Biochemist: How does a nanobody grip a surface where exposed backbone, greasy side chains and charges lie side by side? Each polar group it buries gives up water and needs a new partner.

Structural biologist: That is the problem posed by this helix-hairpin-helix domain-containing protein from Gammaproteobacteria. All structures and binding effects here are computed, with no experimental measurement behind them.

Biochemist: The target sequence is: MAAKTQVDINKADAATLALALDGVGMAKAQDIVAHREKIGEFKSLEDLEQVRGIGPATIARNRDKILILPKE

The starting nanobody, numbered sequentially rather than by an antibody scheme, is: QVQLVESGGGVVQPGRSLRLSCAASGSLSSFEYIGWYRQAPGKQRELVASIRTSSGKTNYADSVKGRFTISRDNSKNTMYLQMNSLKPEDTAVYYCYALAPDSTNLLPGLFSTYWGQGTQVTVSS

Folding the sequences together gives this model.
């Protein structure tokens, strides 16, 4: 089977997040970026629920697409 | 096509050690990140250890720091996970993985992910 495409939630810019994540448009993607820049990096998928408009269903739909990697 | 094959899993008593190997069919240096995930029954996969290939920098889950060591041998296209002081909580299927920049979209933070088949590690008394 071909490799699966995944996105690093702590590194990708808003355009890339909107491209990669189902149910996440540019506005939500910008909110994800703003959260990690102002509040701090995400450490778990559940941390994404702190972003407005992102709930358990959105996270579940995208669970296999999201990488949580340390910044650097 | 890149293939990853794990070996070295088994059943051991608490406090013992195991060394996992992951052989790649291609060059490990062509990936941006390489490492290990594990998944225990009924739990989500968790990152165990990783190497960023450009810098050699390693990262470990807090639960394994000081006990596990990730390494690589580029001449053999093989990475390793040395697991010391094993605990029952370490029981899981261990997967090696490699991340390459996505070949369709060359965007920061977007990866093509390759996974091995998994090797079972069971720590029980």
């Amino acid at each position: 089977m071909a490799a699966k495409t995944q996105v690093d939630i702590n590194k990708a810019d808003a355009a890339t997040l909107a491209l990669a994540l189902d149910g996440v448009g540019m506005a939500k993607a910008q909110d994800i970026v703003a959260h990690r820049e102002k509040i701090g990096e995400f450490k778990s998928l559940e941390d994404l629920e702190q972003v407005r408009g992102i709930g358990p269903a959105t996270i579940a739909r995208n669970r296999d697409k999201i990488l949580i990697l340390p910044k650097e | 096509q890149v293939q990853l094959v794990e070996s070295g899993g088994g059943v051991v008593q608490p406090g013992r050690s195991l060394r996992l190997s992951c052989a790649a069919s291609g060059s490990l240096s062509s990936f941006e990140y390489i490492g290990w995930y594990r998944q225990a029954p009924g739990k989500q996969r968790e990152l165990v250890a990783s190497i960023r290939t450009s810098s050699g920098k390693t990262n470990y889950a807090d639960s394994v720091k000081g006990r596990f060591t990730i390494s690589r041998d580029n001449s053999k296209n093989t990475m390793y996970l040395q697991m010391n002081s094993l605990k029952p909580e370490d029981t899981a299927v261990y997967y090696c993985y490699a991340l390459a920049p996505d070949s369709t979209n060359l965007l920061p933070g977007l990866f093509s992910t390759y996974w091995g088949q998994g090797t079972q590690v069971t720590v029980s008394s």

How do they meet?

Structural biologist: The binder's CDR3 loop pairs its backbone with target Lys4, Gln6 and Asp8, while CDR1 and CDR2 reach the target's C-terminal tail. Each variant is built on and compared with the reference, the best design so far. Substitutions are always in the binder.

Biochemist: What comes of T53V in CDR2 with L99D and D102G in CDR3?

Structural biologist: The variant is a poorer predicted binder and is not carried forward. Originally, Thr53 has no steady contact, Leu99 rests against target Leu67 and Leu69, and Asp102 hydrogen-bonds to target Thr5. No reliable pose emerges afterwards. A carboxylate beside two leucines could be costly, but the three changes cannot be separated.

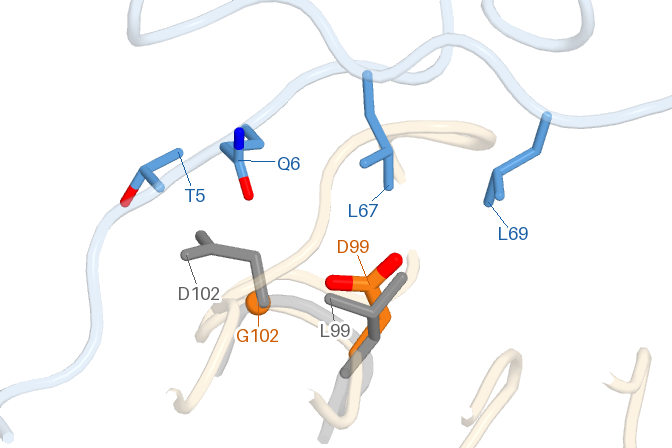
L99D and D102G near target Thr5, Leu67 and Leu69, with old side chains gray, new ones orange and target residues blue. Throughout, dashed lines are the polar contacts of just the one model drawn; a bond that most other predictions lack is treated as absent in the text.

Biochemist: And P108L, L110Y and Y114N, all in CDR3?

Structural biologist: Together they are predicted to destabilize the complex, so the reference stands. Pro108 only grazes the target, but Leu110 nestles against target Thr5, Val7 and Thr16, and Tyr114 lies on target Ala3. The variant cannot be placed with confidence, leaving the responsible change unknown.

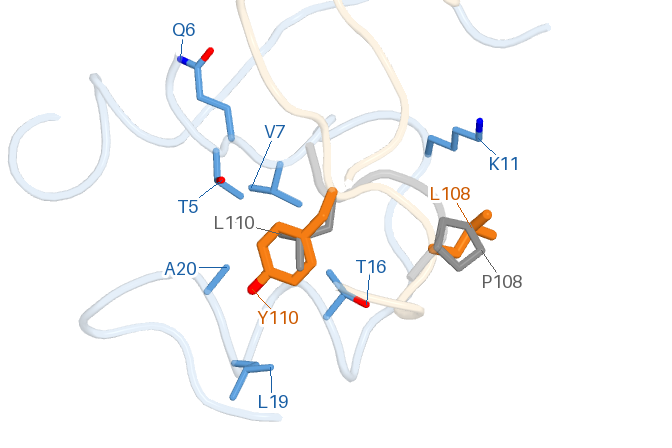
L110Y and P108L with target Thr5, Val7, Lys11 and Thr16.

Biochemist: What about F111T alone, in CDR3?

Structural biologist: This is a better predicted binder and becomes the reference. Threonine keeps phenylalanine's backbone pairing with target Gln6 and its contact with target Leu67, and adds a side-chain hydrogen bond to the Gln6 backbone. Binder Tyr37, Gln44 and Tyr97 gain contacts, while Tyr33 and Leu99 each lose one and Arg52 leaves the like charge of target Lys11. The smaller, polar residue seems to let the nanobody settle differently.

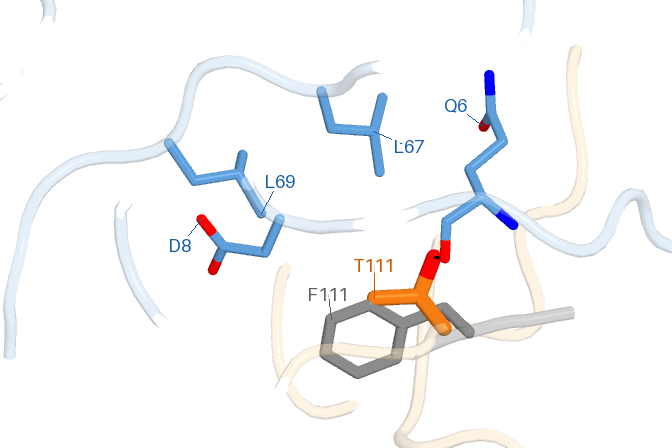
F111T beside target Gln6, Asp8, Leu67 and Leu69.

Biochemist: Suppose T53V is combined with T111Y and T113V.

Structural biologist: That gives a poorer predicted binder, and the reference stays. Val53 still makes no steady contact. Tyr111 reaches target Asp8 and Lys11 but lacks threonine's extra bond, and Val113, in CDR3, trades a hydrogen bond to target Gln6 for packing. Binder Pro108 also loses hold of target Asp13 and Thr16, so the new contacts may come at the expense of the loop's fit.

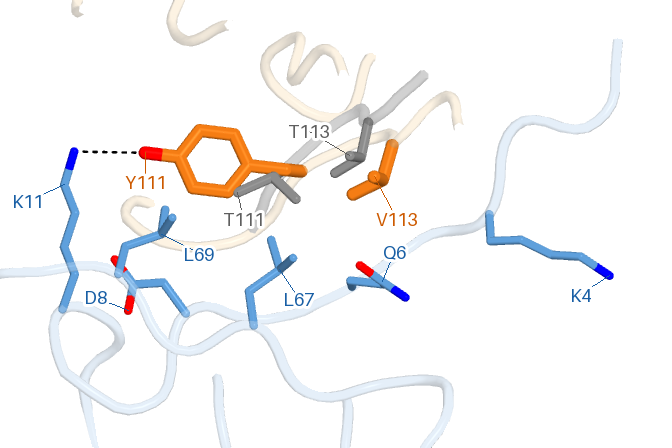
T111Y and T113V with target Lys4, Gln6, Asp8, Lys11 and Leu67.

Biochemist: How does Y114L fare by itself?

Structural biologist: It is predicted to destabilize the complex severely and is dropped. Tyrosine covers target Ala2 and Ala3; with leucine, no dependable pose is found. I infer that those small residues suit a broad, flat ring better than a branched chain.

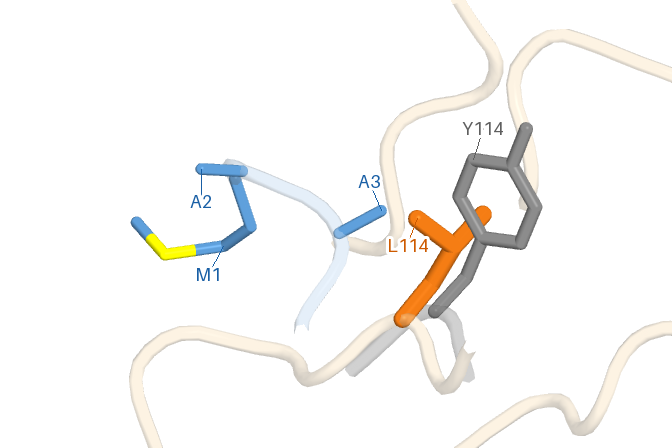
Y114L next to target Met1, Ala2 and Ala3.

Biochemist: And G109L, in the middle of CDR3?

Structural biologist: The result is a much poorer predicted binder, so glycine stays. Gly109 pairs its backbone with target Asp8, whereas the leucine variant has no trustworthy placement. There may be no room for a side chain, or the loop may need backbone angles that only glycine adopts easily.

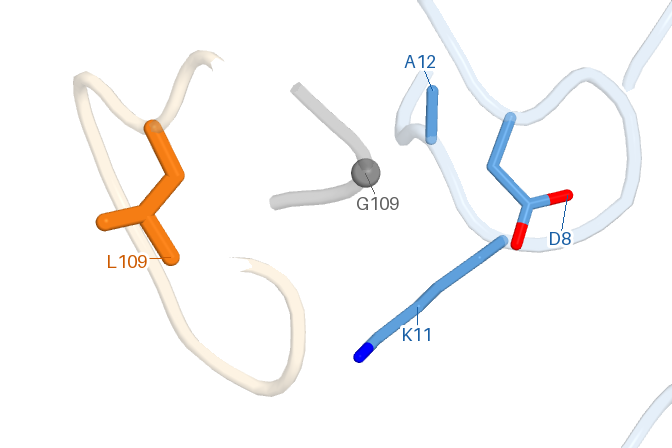
G109L laid onto the reference pose, near target Asp8, Lys11 and Ala12.

Biochemist: What does L99S do?

Structural biologist: It is predicted to stabilize the complex greatly, making it the new reference. Leucine presses on target Leu69, while serine hardly reaches Leu67 or Leu69. However, binder Tyr33 in CDR1 now lies against target Leu69 and Pro70 and hydrogen-bonds to the Pro70 backbone. Shrinking one side chain apparently lets another fit more closely.

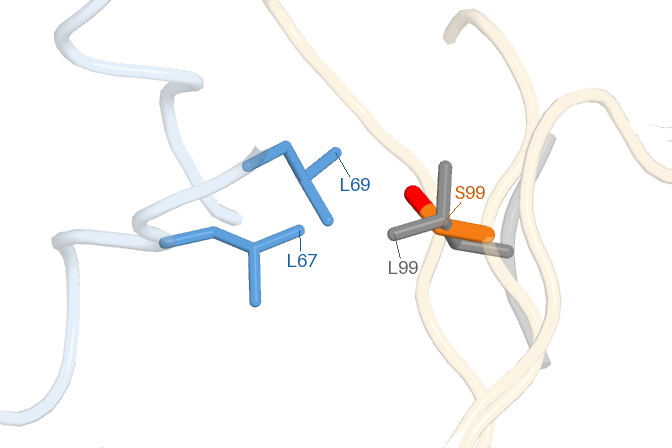
L99S facing target Leu67 and Leu69.

Biochemist: What about K57R in CDR2?

Structural biologist: Predicted binding is essentially unchanged, and lysine is retained. Both residues merely brush target Glu72. Exchanging one positive group for another probably matters little at such a loose contact.

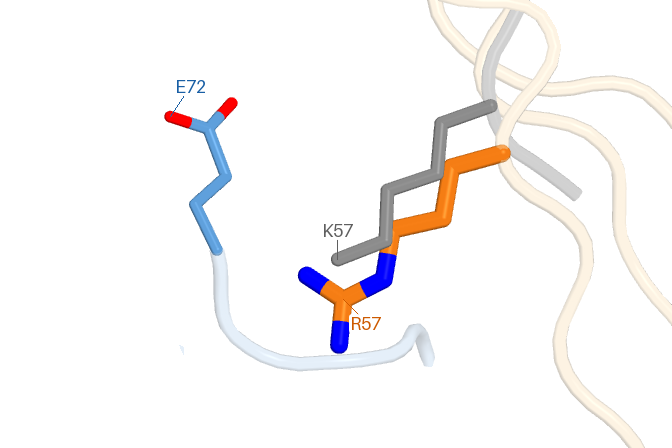
K57R near target Glu72.

Biochemist: Now take E32R in CDR1, S50D in CDR2 and G109K.

Structural biologist: The trio is a far poorer predicted binder and is discarded. In the reference, Glu32 forms a salt bridge with target Lys11, Ser50 touches target Pro70, and Gly109 pairs with target Asp8. The variant's pose is unresolved. Reversing the charge opposite a lysine and giving position 109 a side chain are both plausible liabilities, though neither is isolated here.

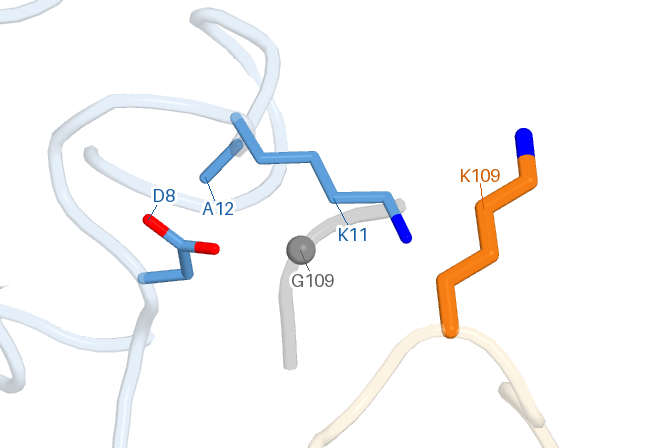
G109K superimposed on the reference pose, with target Asp8, Lys11 and Ala12.

Biochemist: And S99P with T111Y and T113V?

Structural biologist: They are predicted to destabilize the complex markedly, so none is kept. Pro99 gains contact with target Leu67, Tyr111 again gives up threonine's extra bond while reaching target Asp8 and Lys11, and Val113 packs against target Gln6. Binder Pro108 and Tyr114 lose contacts, as with this pair before. Proline could also strain the base of CDR3, but its share is uncertain.

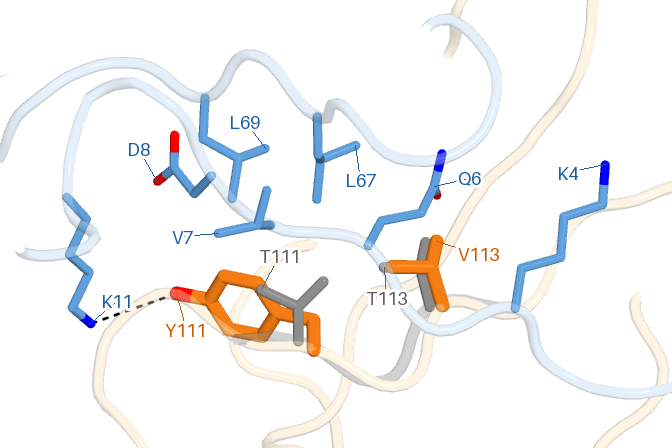
T111Y and T113V among target Lys4, Gln6, Asp8, Lys11 and Leu69.

Biochemist: Does D102E make a difference?

Structural biologist: The variant is about as good a predicted binder as the reference, which keeps its place. Aspartate only skims target Thr5 in this design, and glutamate does the same. The extra methylene preserves the charge and finds no new partner.

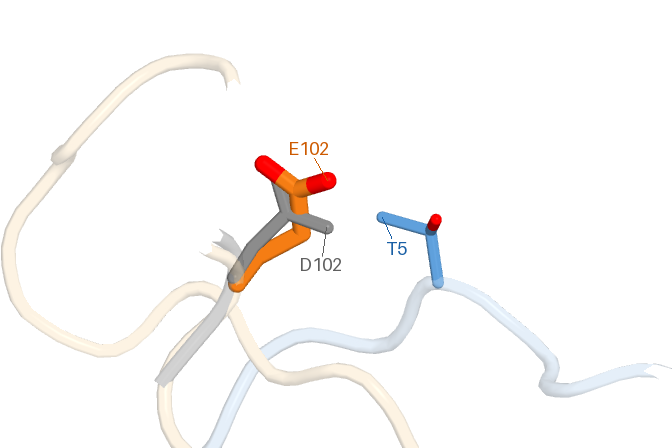
D102E beside target Thr5.

Biochemist: What happens with P108A?

Structural biologist: Alanine is predicted to destabilize the complex, so proline remains. The backbone hydrogen bond to target Thr16 survives, but packing against target Asp13 disappears. Gains at binder Asp102 and Leu110 do not compensate. The proline ring probably supplies both contact surface and a stiffer loop.

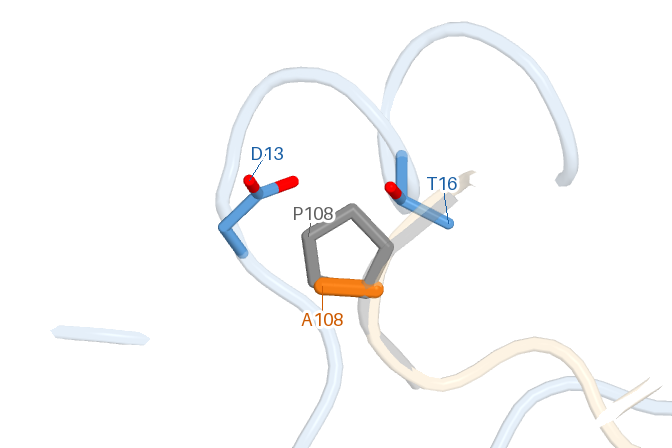
P108A with target Asp13 and Thr16.

Biochemist: How about Y33F, L110M and T113V together?

Structural biologist: They make a better predicted binder, and all three enter the reference. Phe33 loses the hydrogen bond to target Pro70 but spans target Leu69, Pro70 and Glu72. Flexible Met110 reaches target Val7 and Thr16, where leucine was touching Thr5. Val113 keeps its backbone pairing with target Lys4 but drops the bond to target Gln6, and binder Thr111 loses its side-chain bond too. Binder Leu47, Arg52 and Asp102 gain contacts. Better overall fit may outweigh the lost bonds, though no single substitution can claim the credit.

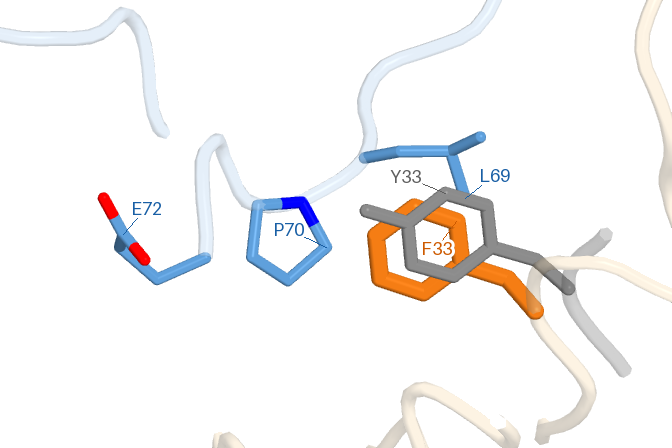
Y33F against target Leu69, Pro70 and Glu72.

Biochemist: And E32D, which keeps the charge?

Structural biologist: It yields a poorer predicted binder, and glutamate stays. The salt bridge to target Lys11 is gone, and aspartate has no steady contact, presumably because it is one carbon too short. A new salt bridge between binder Arg52 and target Glu72 does not make up the difference.

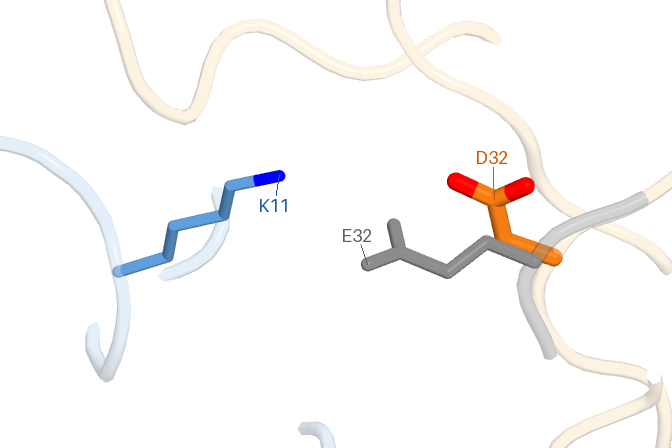
E32D opposite target Lys11.

Biochemist: What follows from Y97H, S99K and L107F in CDR3?

Structural biologist: A large destabilization of the complex is predicted, so the reference holds. Position 97 shifts from target Leu69 to Leu67, and Phe107 adds target Leu19 to leucine's contact with Thr16. Lys99 lies against target Leu67 and Leu69 but brings its positive charge near target Lys11, whose salt bridge switches from binder Glu32 to Asp102. Binder Phe33 also loses target Pro70. Crowding and repulsion at 99 are a plausible cause, without being singled out.

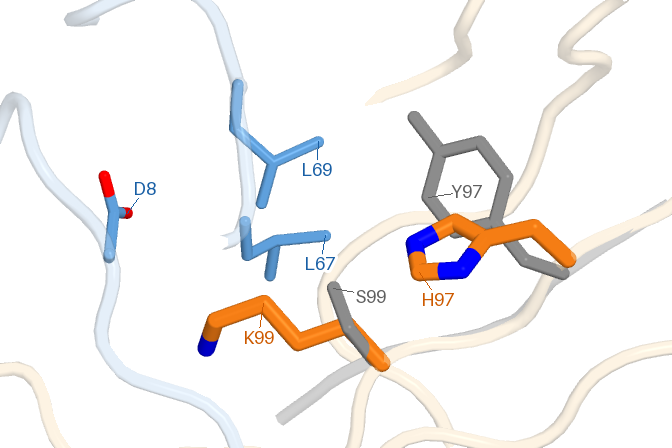
S99K and Y97H near target Asp8, Leu67 and Leu69.

Biochemist: Consider T58L in CDR2 with N105G and T111Y in CDR3.

Structural biologist: This combination is a poorer predicted binder and is set aside. Positions 58 and 105 have no steady target contact before or after. Tyr111 adds contacts with target Asp8, Lys11 and Leu69, yet binder Ser50, Asp102 and Pro108 each lose one. The large ring may displace its neighbors, although the other two changes could act through loop shape.

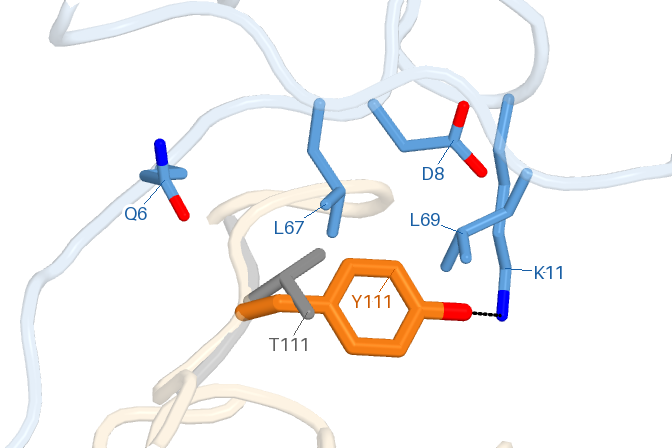
T111Y with target Gln6, Asp8, Lys11, Leu67 and Leu69.

Biochemist: What about K57H?

Structural biologist: It is predicted to leave the complex about as stable as before, so lysine is kept. Histidine rests on target Glu72 as lysine does in this reference, while binder Leu47 loses touch with target Pro70. A full positive charge seems unnecessary here.

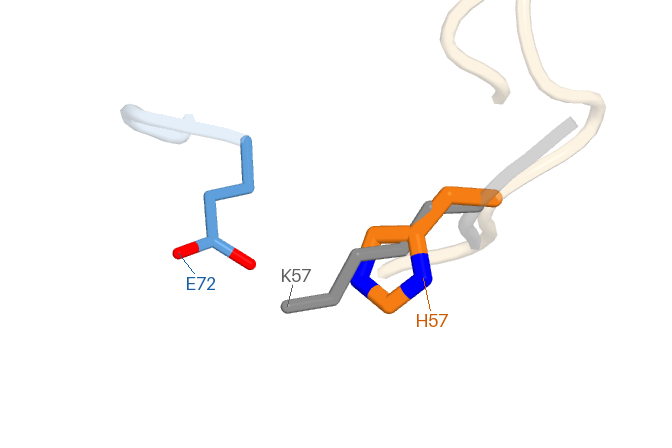
K57H alongside target Glu72.

Biochemist: And F33I with P108V and M110Y?

Structural biologist: These are predicted to destabilize the complex and are not adopted. Ile33 retains only target Leu69, losing Pro70 and Glu72. Val108 keeps the backbone bond to target Thr16 but moves from Asp13 to Lys11. Tyr110 adds target Thr5 and Ala20 to methionine's contacts. Reduced coverage of the tail may outweigh that gain, but the effects are entangled.

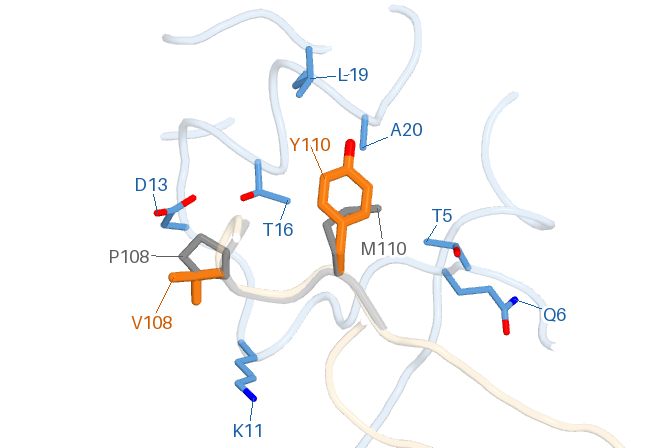
M110Y and P108V with target Thr5, Lys11, Asp13, Thr16 and Ala20.

Biochemist: Which design is best overall?

Structural biologist: The one carrying Y33F, L99S, L110M, F111T and T113V. It is a far better predicted binder than the start, with a confidently modelled interface. Its sequence is: QVQLVESGGGVVQPGRSLRLSCAASGSLSSFEFIGWYRQAPGKQRELVASIRTSSGKTNYADSVKGRFTISRDNSKNTMYLQMNSLKPEDTAVYYCYASAPDSTNLLPGMTSVYWGQGTQVTVSS

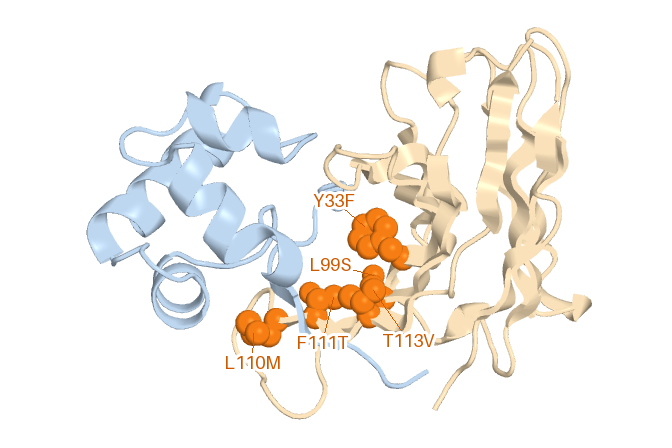
The whole final complex, with the target pale blue, the binder pale orange and side chains that differ from the start as orange spheres.

Biochemist: So what does this target want from a binder?

Structural biologist: The predictions favor a CDR3 whose positions 109, 111 and 113 pair backbone with target Asp8, Gln6 and Lys4. They prefer glycine at 109, a compact threonine at 111, proline at 108 and tyrosine at 114 over the target's N-terminal alanines. Methionine at 110 and valine at 113 fit, though their support comes only from a combination.

They also favor a small serine at 99, an aromatic ring at 33 across target Leu69 and Pro70, and a glutamate at 32 long enough to reach target Lys11. Positions 57 and 102 tolerate the modest exchanges examined. The predictions argue against a bulky side chain at 109, leucine at 114, a shorter acid at 32 and, less conclusively, charge at 99 or large rings at 111. On this surface, extra contacts at one residue are no guarantee of better predicted binding, especially when its neighbors lose theirs.